Our target is a GlcNAc-PI de-N-acetylase from Chloroflexota: MPEPFGRALRRKRVLVFEAHGDDMEFTSGGTIAKFADRGHEVTLVVATDNDKGSFELTAEELRAARDREVHGAAEVLGIQRVICLGYSDGELQEQAPLHVLRGRFMRIIREVKADIVFTWDPFTPYEGHPDHRAVATAANEAASFAHFPLYYPEQVREGLEPYYVSEQWFFAKAPRDRNKFVDITDYIDKKIEALYQHESQMVLTVQDLQFALRASGLEVPWLADLDPHDYREAIDRQMRAVARAVGRECGFEYAEGFRRTRFGVIPRLAEGQEPAEDV

We start from this 65-residue minibinder: MSERYKELQRRADKALFRMQEKDPSDRVQKFVAAAYLVLDKLGEEGLDEREEFVKKLEEIERRLS

Predicted complex (target, then binder):
């Protein structure tokens, strides 16, 4: 007798769209590590060359360092492929207008046959970074319409097949309407280790924390006087404290939260059950 | 964890949430991240220092328009 369809959980193809290296690690690093550890295929798309986020390096030095950092972090998380699009940091909307960026993202979705797409939330209020908004809009639209052959029909004529993306997972700096929480208790160490690969950005993160405290008028000498290059303890504490705060919302020691939309619910109902695990 | 620690953590979470509601800017998000770092560094044994910091967070929240 033939094997029943849909009897076992299959490996999913997961595609992450981010504007800058580290967007995913800060927001989703534990979850992505968990997907990879559970045997799912993860591909990362980085839209920009990451050459603006430093007080210390030239743009050229930063681009080279960031390329190494992105790939090092991807290795720690178990990401199988990194695609770098090379648009200029801070200039994404100018270099890749929505139609162009959406088309490039849709091509990648069709090539990868992505089941699950992670990206910035296009509907969250108060996202101030124009590159984040550009990626959010382009990725959401690309994922929503990749199954329609008349959207970017040249891709179909070139031999790519329209593909149905079953889930979108949205991350944000200040997320709203979170309806999916992932227990990352066993992955928090991996998240932090991946962040450590982004050395230039860990320095910048400490500098930004110091700026925020000074602007508030709080006197916190041990943080204000911290050498930003001695960042490991500060980053470890910050990431654990944030993940623990999310964990308090949902009953885990450490968690990450998302707004998730699912387009594939009907096929799962026909198969009789939702998956037992959160990834 | 002591009940005092839990109450101070609840007050901190409330103040930081209200700050983000009043002013959802990237600068406030960075401050909230810094505040959680400070609270974690204080640990469970520095309750007097934690309370003083939480009172400062509450004052900052009140001063936001």
């Amino acid at each position: 007798m033939p094997e029943p369809f849909g009897r076992a959980l299959r490996r999913k193809r997961v595609l992450v769209f981010e504007a800058h290296g580290d967007d995913m690690e800060f927001t989703s690093g534990g979850t992505i590590a968990k997907f990879a550890d559970r045997g799912h295929e993860v591909t990362l798309v980085v839209a920009t060359d990451n050459d603006k986020g430093s007080f210390e390096l030239t743009a050229e030095e930063l681009r080279a360092a960031r390329d190494r950092e992105v790939h090092g972090a991807a290795e720690v998380l178990g990401i199988q492929r990194v695609i770098c699009l090379g648009y200029s940091d801070g200039e994404l909307q100018e270099q890749a207008p929505l139609h162009v960026l959406r088309g490039r993202f849709m091509r990648i979705i069709r090539e990868v046959k992505a089941d699950i797409v992670f990206t910035w939330d296009p509907f969250t209020p108060y996202e101030g970074h124009p590159d984040h908004r550009a990626v959010a809009t382009a990725a959401n639209e690309a994922a929503s319409f990749a199954h329609f052959p008349l959207y970017y029909p040249e891709q179909v004529r070139e031999g790519l097949e329209p593909y149905y993306v079953s889930e979108q997972w949205f991350f944000a700096k200040a997320p709203r309407d979170r309806n999916k929480f992932v227990d990352i208790t066993d992955y928090i160490d991996k998240k932090i280790e991946a962040l450590y690969q982004h050395e230039s950005q860990m320095v910048l993160t400490v500098q930004d924390l110091q700026f925020a405290l000074r602007a508030s008028g709080l006197e916190v000498p041990w943080l204000a006087d911290l050498d930003p290059h001695d960042y490991r303890e500060a980053i470890d504490r910050q990431m654990r404290a944030v993940a623990r705060a999310v964990g308090r919302e949902c009953g885990f020691e450490y968690a990450e939260g998302f707004r998730r939309t699912r387009f594939g619910v009907i096929p799962r109902l026909a198969e009789g059950q939702e998956p037992a695990e959160d990834v | 964890m002591s009940e005092r620690y839990k109450e101070l953590q609840r007050r901190a979470d409330k103040a930081l949430f209200r700050m983000q509601e009043k002013d959802p800017s990237d600068r406030v998000q960075k401050f909230v991240a810094a505040a959680y770092l400070v609270l974690d560094k204080l640990g469970e044994e520095g309750l007097d220092e934690r309370e003083e910091f939480v009172k400062k967070l509450e004052e900052i929240e009140r001063r936001l328009s």

Let's look at the site. The binder lays its second helix against target helices and nearby loops. At the centre, binder Leu37 nestles among the target's Trp222, Leu223, Ala234, Arg237 and Gln238. Around it are salt bridges, including those from binder Asp40 to target Arg237 and Arg244, and from binder Lys30 to target Asp208.

Every structure here is predicted, and every change in binding is computed rather than measured. We compare each candidate with the baseline, the best design so far.

## Candidate 1: A33S/D40S

Our first pair, A33S/D40S, is expected to hurt badly. In the baseline, binder Ala33 rests against target Gln238, while binder Asp40 pairs with two target arginines. Serine cannot replace that negative charge, which may explain the loss, but the candidate has no reliable bound structure to inspect. We keep the starting design.

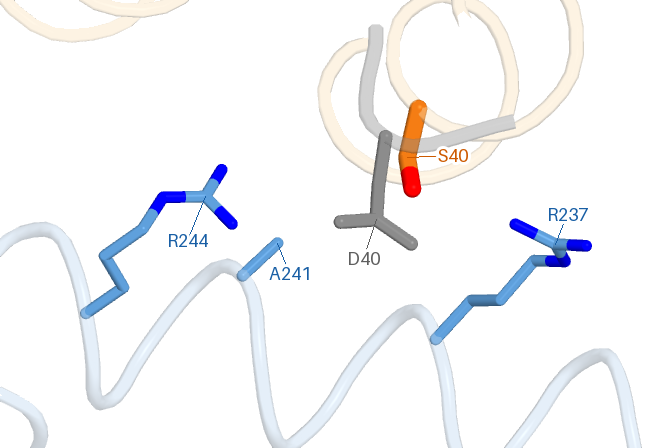
Here is D40S, with the old side chain in gray, the new in orange, and target Arg237, Ala241 and Arg244 in blue. Dashes in these pictures mark polar contacts in a single prediction; the text goes by what most predictions agree on, which may be fewer bonds.

## Candidate 2: K30G/F31N

K30G/F31N is predicted to be very damaging. Glycine removes the side chain that reaches target Asp208 and may loosen the binder's second helix. Asparagine puts a polar amide where phenylalanine lies against target Ser216 and Leu218. Either could be responsible, and the new contacts remain uncertain.

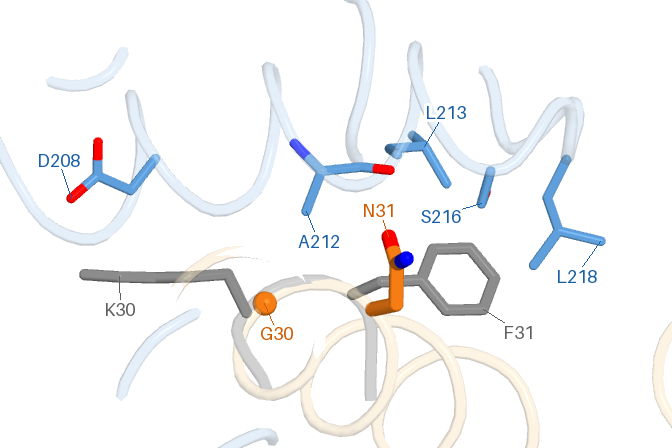
K30G and F31N appear with target Asp208, Ser216 and Leu218.

## Candidate 3: Q29F/F31M

Next comes Q29F/F31M, which is expected to hurt. Binder Gln29, beside target loop residue Ala174, becomes a bulky aromatic, while the ring facing target Ser216 and Leu218 becomes a flexible chain. Poorer fit at either spot is plausible, though the modelled complex is too uncertain to tell us.

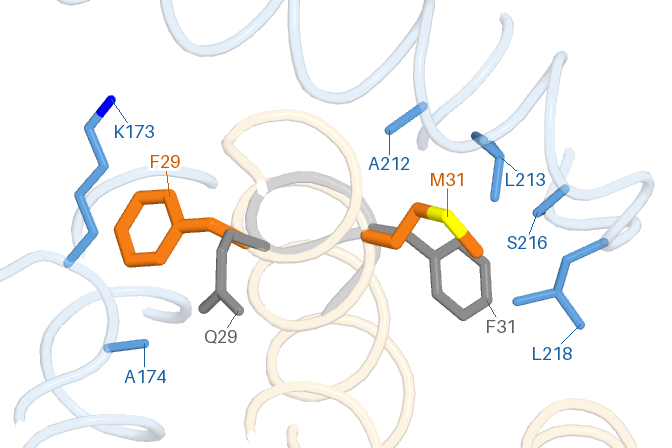
Q29F and F31M are shown with target Lys173, Ala174, Ser216 and Leu218.

## Candidate 4: F31Y

On its own, F31Y is predicted to be severely damaging. Tyrosine adds just a hydroxyl to the ring that meets target Ser216 and Leu218, yet the binder can no longer be placed with confidence. We might infer that this largely nonpolar patch has little room for extra length or polarity.

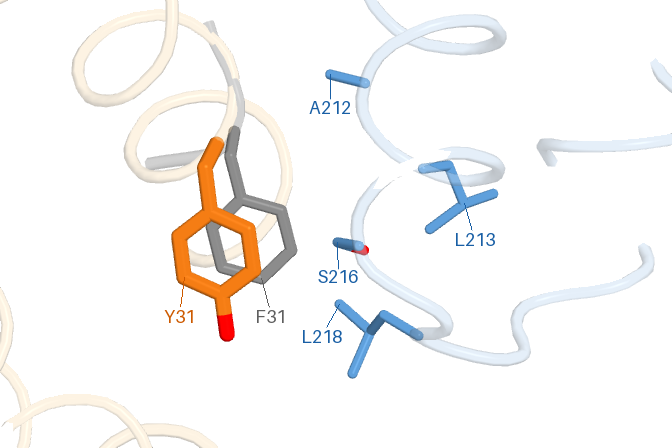
We see F31Y with target Ala212, Leu213, Ser216 and Leu218.

## Candidate 5: Q9D/D40Q

The combination Q9D/D40Q is expected to hurt a great deal. Binder Gln9, on the first helix, only grazes target Arg248. An aspartate there could in principle attract the arginine, but glutamine at binder position 40 gives up the charge behind two existing salt bridges. That may be a poor trade, although no dependable structure confirms it.

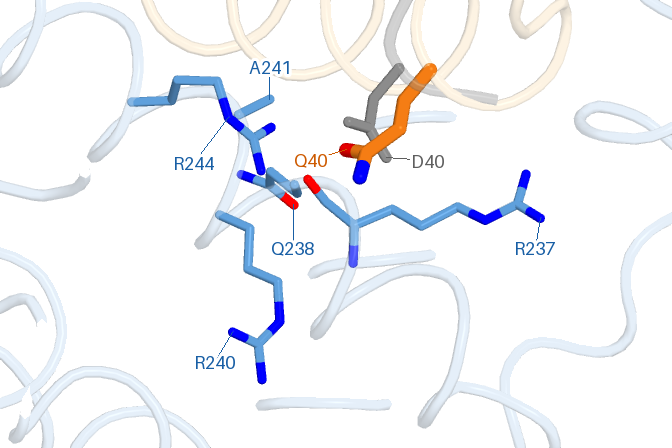
D40Q is drawn with target residues including Arg237, Arg240 and Arg244.

## Candidate 6: R27V/Y36I

Now take R27V/Y36I, predicted to be highly damaging. Binder Arg27 has no lasting partner on the target, whereas binder Tyr36 leans on target Ala245. Both new side chains branch close to the backbone, which helices tend to dislike, and isoleucine lacks tyrosine's reach. With the binding geometry unresolved, both explanations stay open.

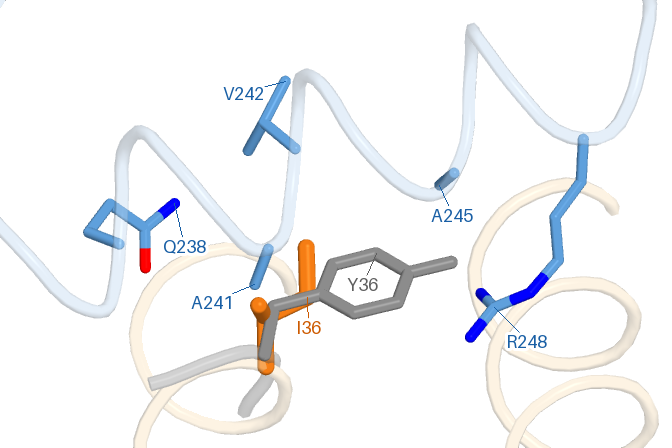
This view shows Y36I with target Ala241, Val242 and Ala245.

## Candidate 7: Q29E/K56N

Q29E/K56N is expected to hurt substantially. Binder Gln29 contacts target Ala174, and binder Lys56, on the third helix, lies against target Leu218. The shorter asparagine may lose that packing. Glutamate looks reasonable near target Lys173, however, and without trustworthy new contacts we cannot fully explain the drop.

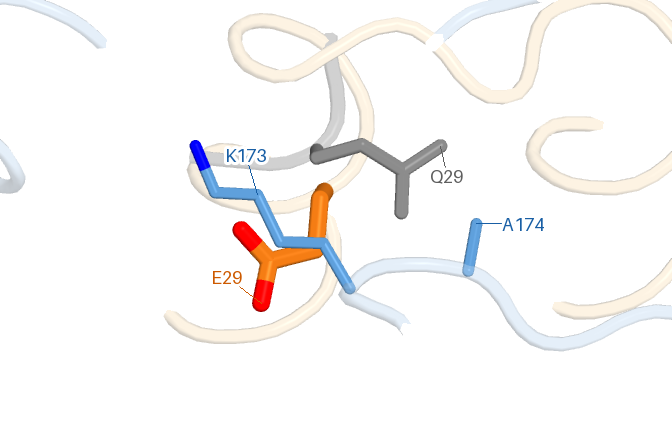
Q29E appears alongside target Lys173 and Ala174.

## Candidate 8: L37R/F53L

Together, L37R/F53L are predicted to be very damaging. Binder Leu37 fills the hollow lined by target Trp222 and Leu223, where burying arginine's charge is probably costly. Shrinking binder Phe53 could also weaken its contact with target Leu218. No convincing complex emerges, and our baseline is still the starting design.

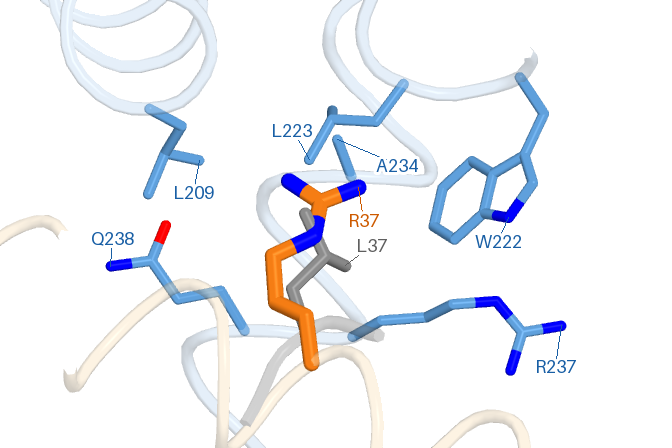
L37R is laid onto the earlier design's pose, with target Trp222, Leu223, Ala234 and Arg237.

## Candidate 9: A33W/D40Q

What about A33W/D40Q? It is expected to hurt severely. Tryptophan needs far more room than the alanine facing target Gln238, and glutamine removes the charge facing target Arg237 and Arg244. Crowding, lost attraction or both could be at work, but the binder's position is too doubtful to say.

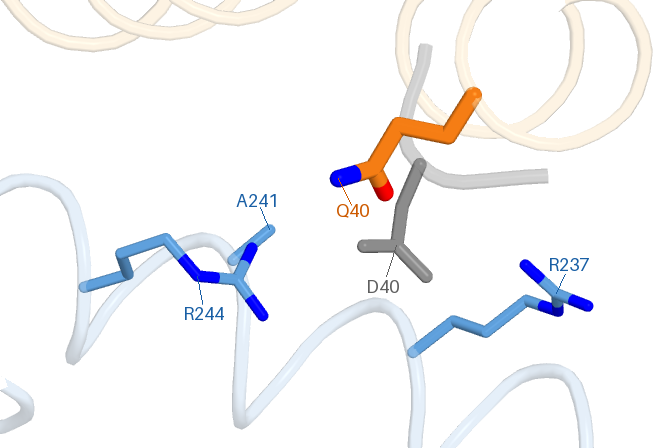
Here D40Q is shown with target Arg237, Ala241 and Arg244.

## Candidate 10: F31L

The single replacement F31L is predicted to be advantageous. Phenylalanine touches target Ser216 and Leu218, while leucine keeps only Ser216, so the contacts alone don't explain the gain. Perhaps a compact, branched, nonpolar side chain settles in more comfortably than a ring, a polar amide or flexible methionine. We carry Leu31 into the new baseline.

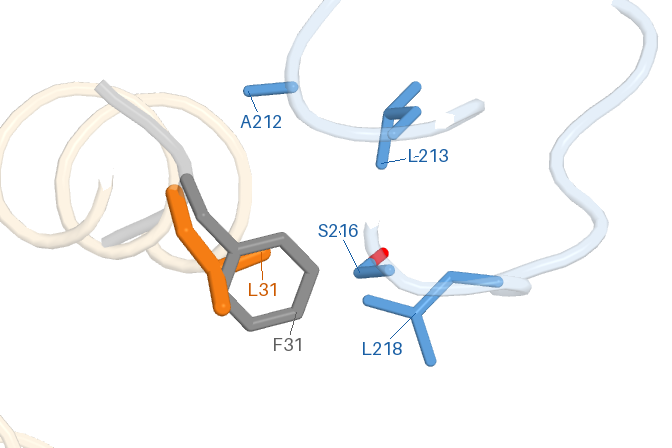
F31L is drawn with target Ala212, Leu213, Ser216 and Leu218.

## Candidate 11: A34F/Y36I

Adding A34F/Y36I is expected to hurt greatly. In this baseline, binder Ala34 fits against target Leu209 and Leu213, and binder Tyr36 covers target Val242 and Ala245. Phenylalanine may overfill the first spot while isoleucine underfills the second, though we have no credible arrangement to check. Both candidates containing Y36I fare poorly, but neither tests it alone.

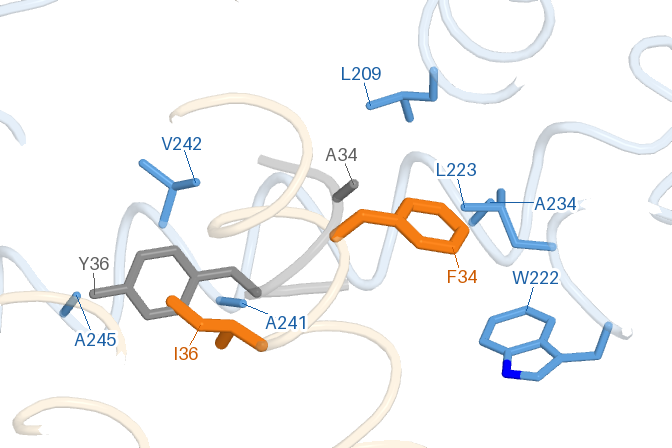
We see A34F and Y36I with target Leu209, Trp222, Val242 and Ala245.

## Candidate 12: Q29D/A33G

We turn to Q29D/A33G, which is expected to help. In the baseline, binder Gln29 touches target Lys173 and Ala174; aspartate keeps just the lysine, whose charge it complements. Glycine gives up alanine's packing against target Gln238 and only brushes that residue and Leu209.

Elsewhere, binder Gln20 picks up target Ala174, and binder Lys30 loses its salt bridge to target Asp208, suggesting a small shift in seating. The earlier glutamate at binder position 29 came with a different partner replacement, so we cannot say whether length matters. Both replacements join the baseline, with the credit undivided.

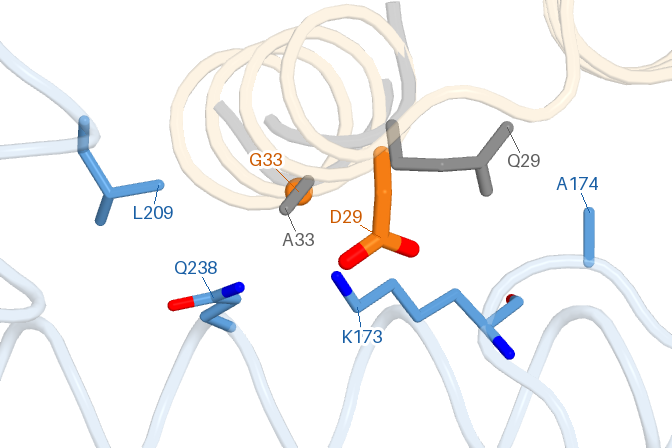
Q29D and A33G appear with target Lys173, Ala174, Leu209 and Gln238.

## Candidate 13: Q20A/K30N

The pair Q20A/K30N is predicted to be strongly damaging. Both replacements shorten binder side chains that reach the target: Gln20 to the target's Ala174, and Lys30 to its Asp208. Lost reach is a reasonable guess, although the new interface cannot be modelled reliably.

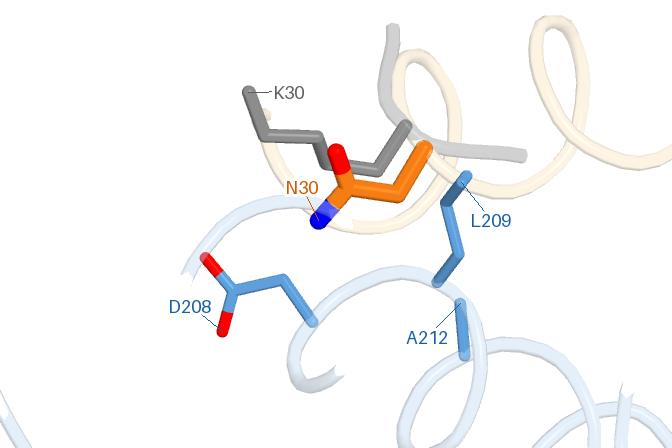
This view shows K30N with target Asp208, Leu209 and Ala212.

## Candidate 14: F17W/Q20L

On the binder's first helix, F17W/Q20L is predicted to be advantageous. Binder Phe17 has no consistent target contact, but tryptophan reaches the target's Pro175, Ala245 and Val246 and hydrogen-bonds to its Glu249. The indole offers both a broad face and an NH donor, which suits a nonpolar patch with an acidic edge.

Binder position 20 moves from target Ala174 to Lys173, whose hydrocarbon stem can suit leucine. Binder Glu21 also gains target Pro175, and binder Lys30 gains target Thr205 and Leu209. Tryptophan is a tempting explanation, but it is not tested alone. We carry both forward.

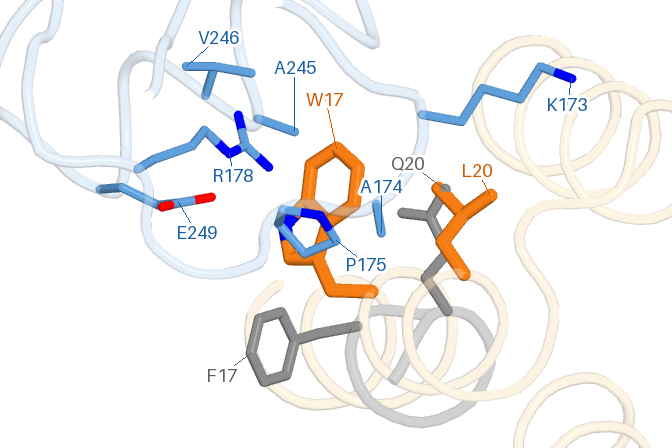
F17W and Q20L are shown with target Lys173, Pro175, Ala245, Val246 and Glu249.

## Candidate 15: D40W/F53Y

D40W/F53Y is expected to hurt considerably. Tryptophan lies against target Glu233 and Arg237, but forfeits aspartate's salt bridges to target Arg237 and Arg244. Tyrosine loses phenylalanine's hold on target Leu218.

The effects spread. Binder Trp17 and Tyr36 leave target Ala245, and binder Glu21 leaves target Pro175. New contacts from binder Asp13 to target Ala245, and from binder Trp17 to target Arg178, apparently fail to compensate. The baseline stands.

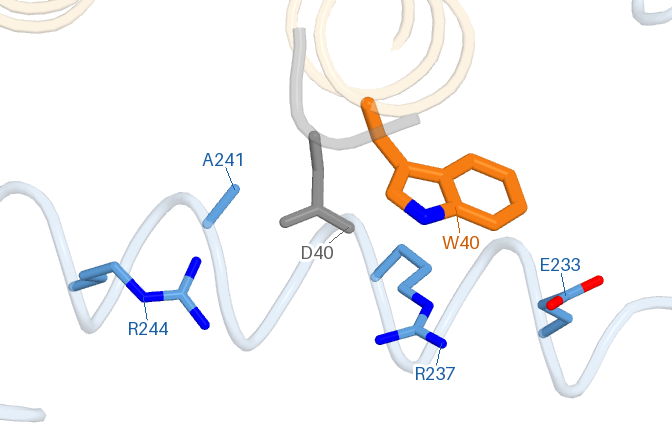
D40W is drawn with target Glu233, Arg237, Ala241 and Arg244.

## What this target wants

The best design is candidate 14, carrying F17W/Q20L/Q29D/F31L/A33G, and it is predicted to bind far better than the start.

Here is its sequence: MSERYKELQRRADKALWRMLEKDPSDRVDKLVGAAYLVLDKLGEEGLDEREEFVKKLEEIERRLS

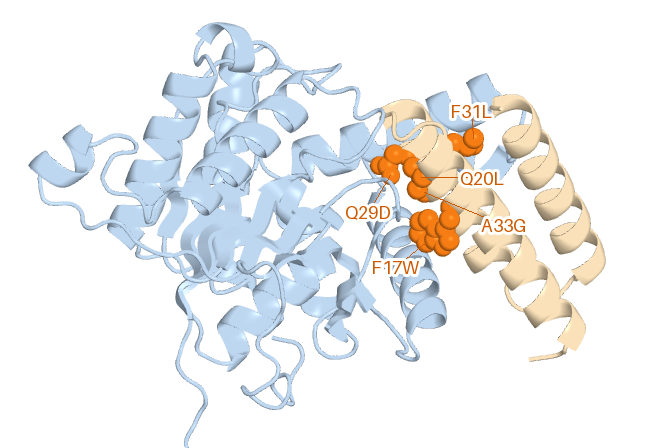
The whole final complex shows the target in pale blue, the binder in pale orange, and side chains that differ from the start as orange spheres.

The predictions favor a second helix with a compact, nonpolar face. That means binder Leu37 beside target Trp222 and Leu223, a small residue at binder position 34 against target Leu209 and Leu213, and binder Leu31 against target Ala212 and Ser216. Position 31 gives our cleanest evidence, since leucine and tyrosine are each tested alone.

Around that core, they favor acids facing the target's basic residues: binder Asp40 at Arg237 and Arg244, binder Asp13 at Arg248, and binder Asp26 and Asp29 at Lys173. Binder Lys30 seems useful for its reach even without its salt bridge. Aromatics widen the footprint, with binder Trp17 and Tyr36 around target Ala245 and binder Phe53 on target Leu218. The binder's Trp17 and Leu20 are supported only as a pair, as are its Asp29 and Gly33.

As for what to avoid in the binder, every candidate that gives up Asp40 is predicted to bind much worse. The predictions also argue against polarity at 31, bulk at 33 or 34, charge at 37, and shortening at 30 or 36. Apart from tyrosine at 31, these warnings all come from paired replacements, so the blame may be shared.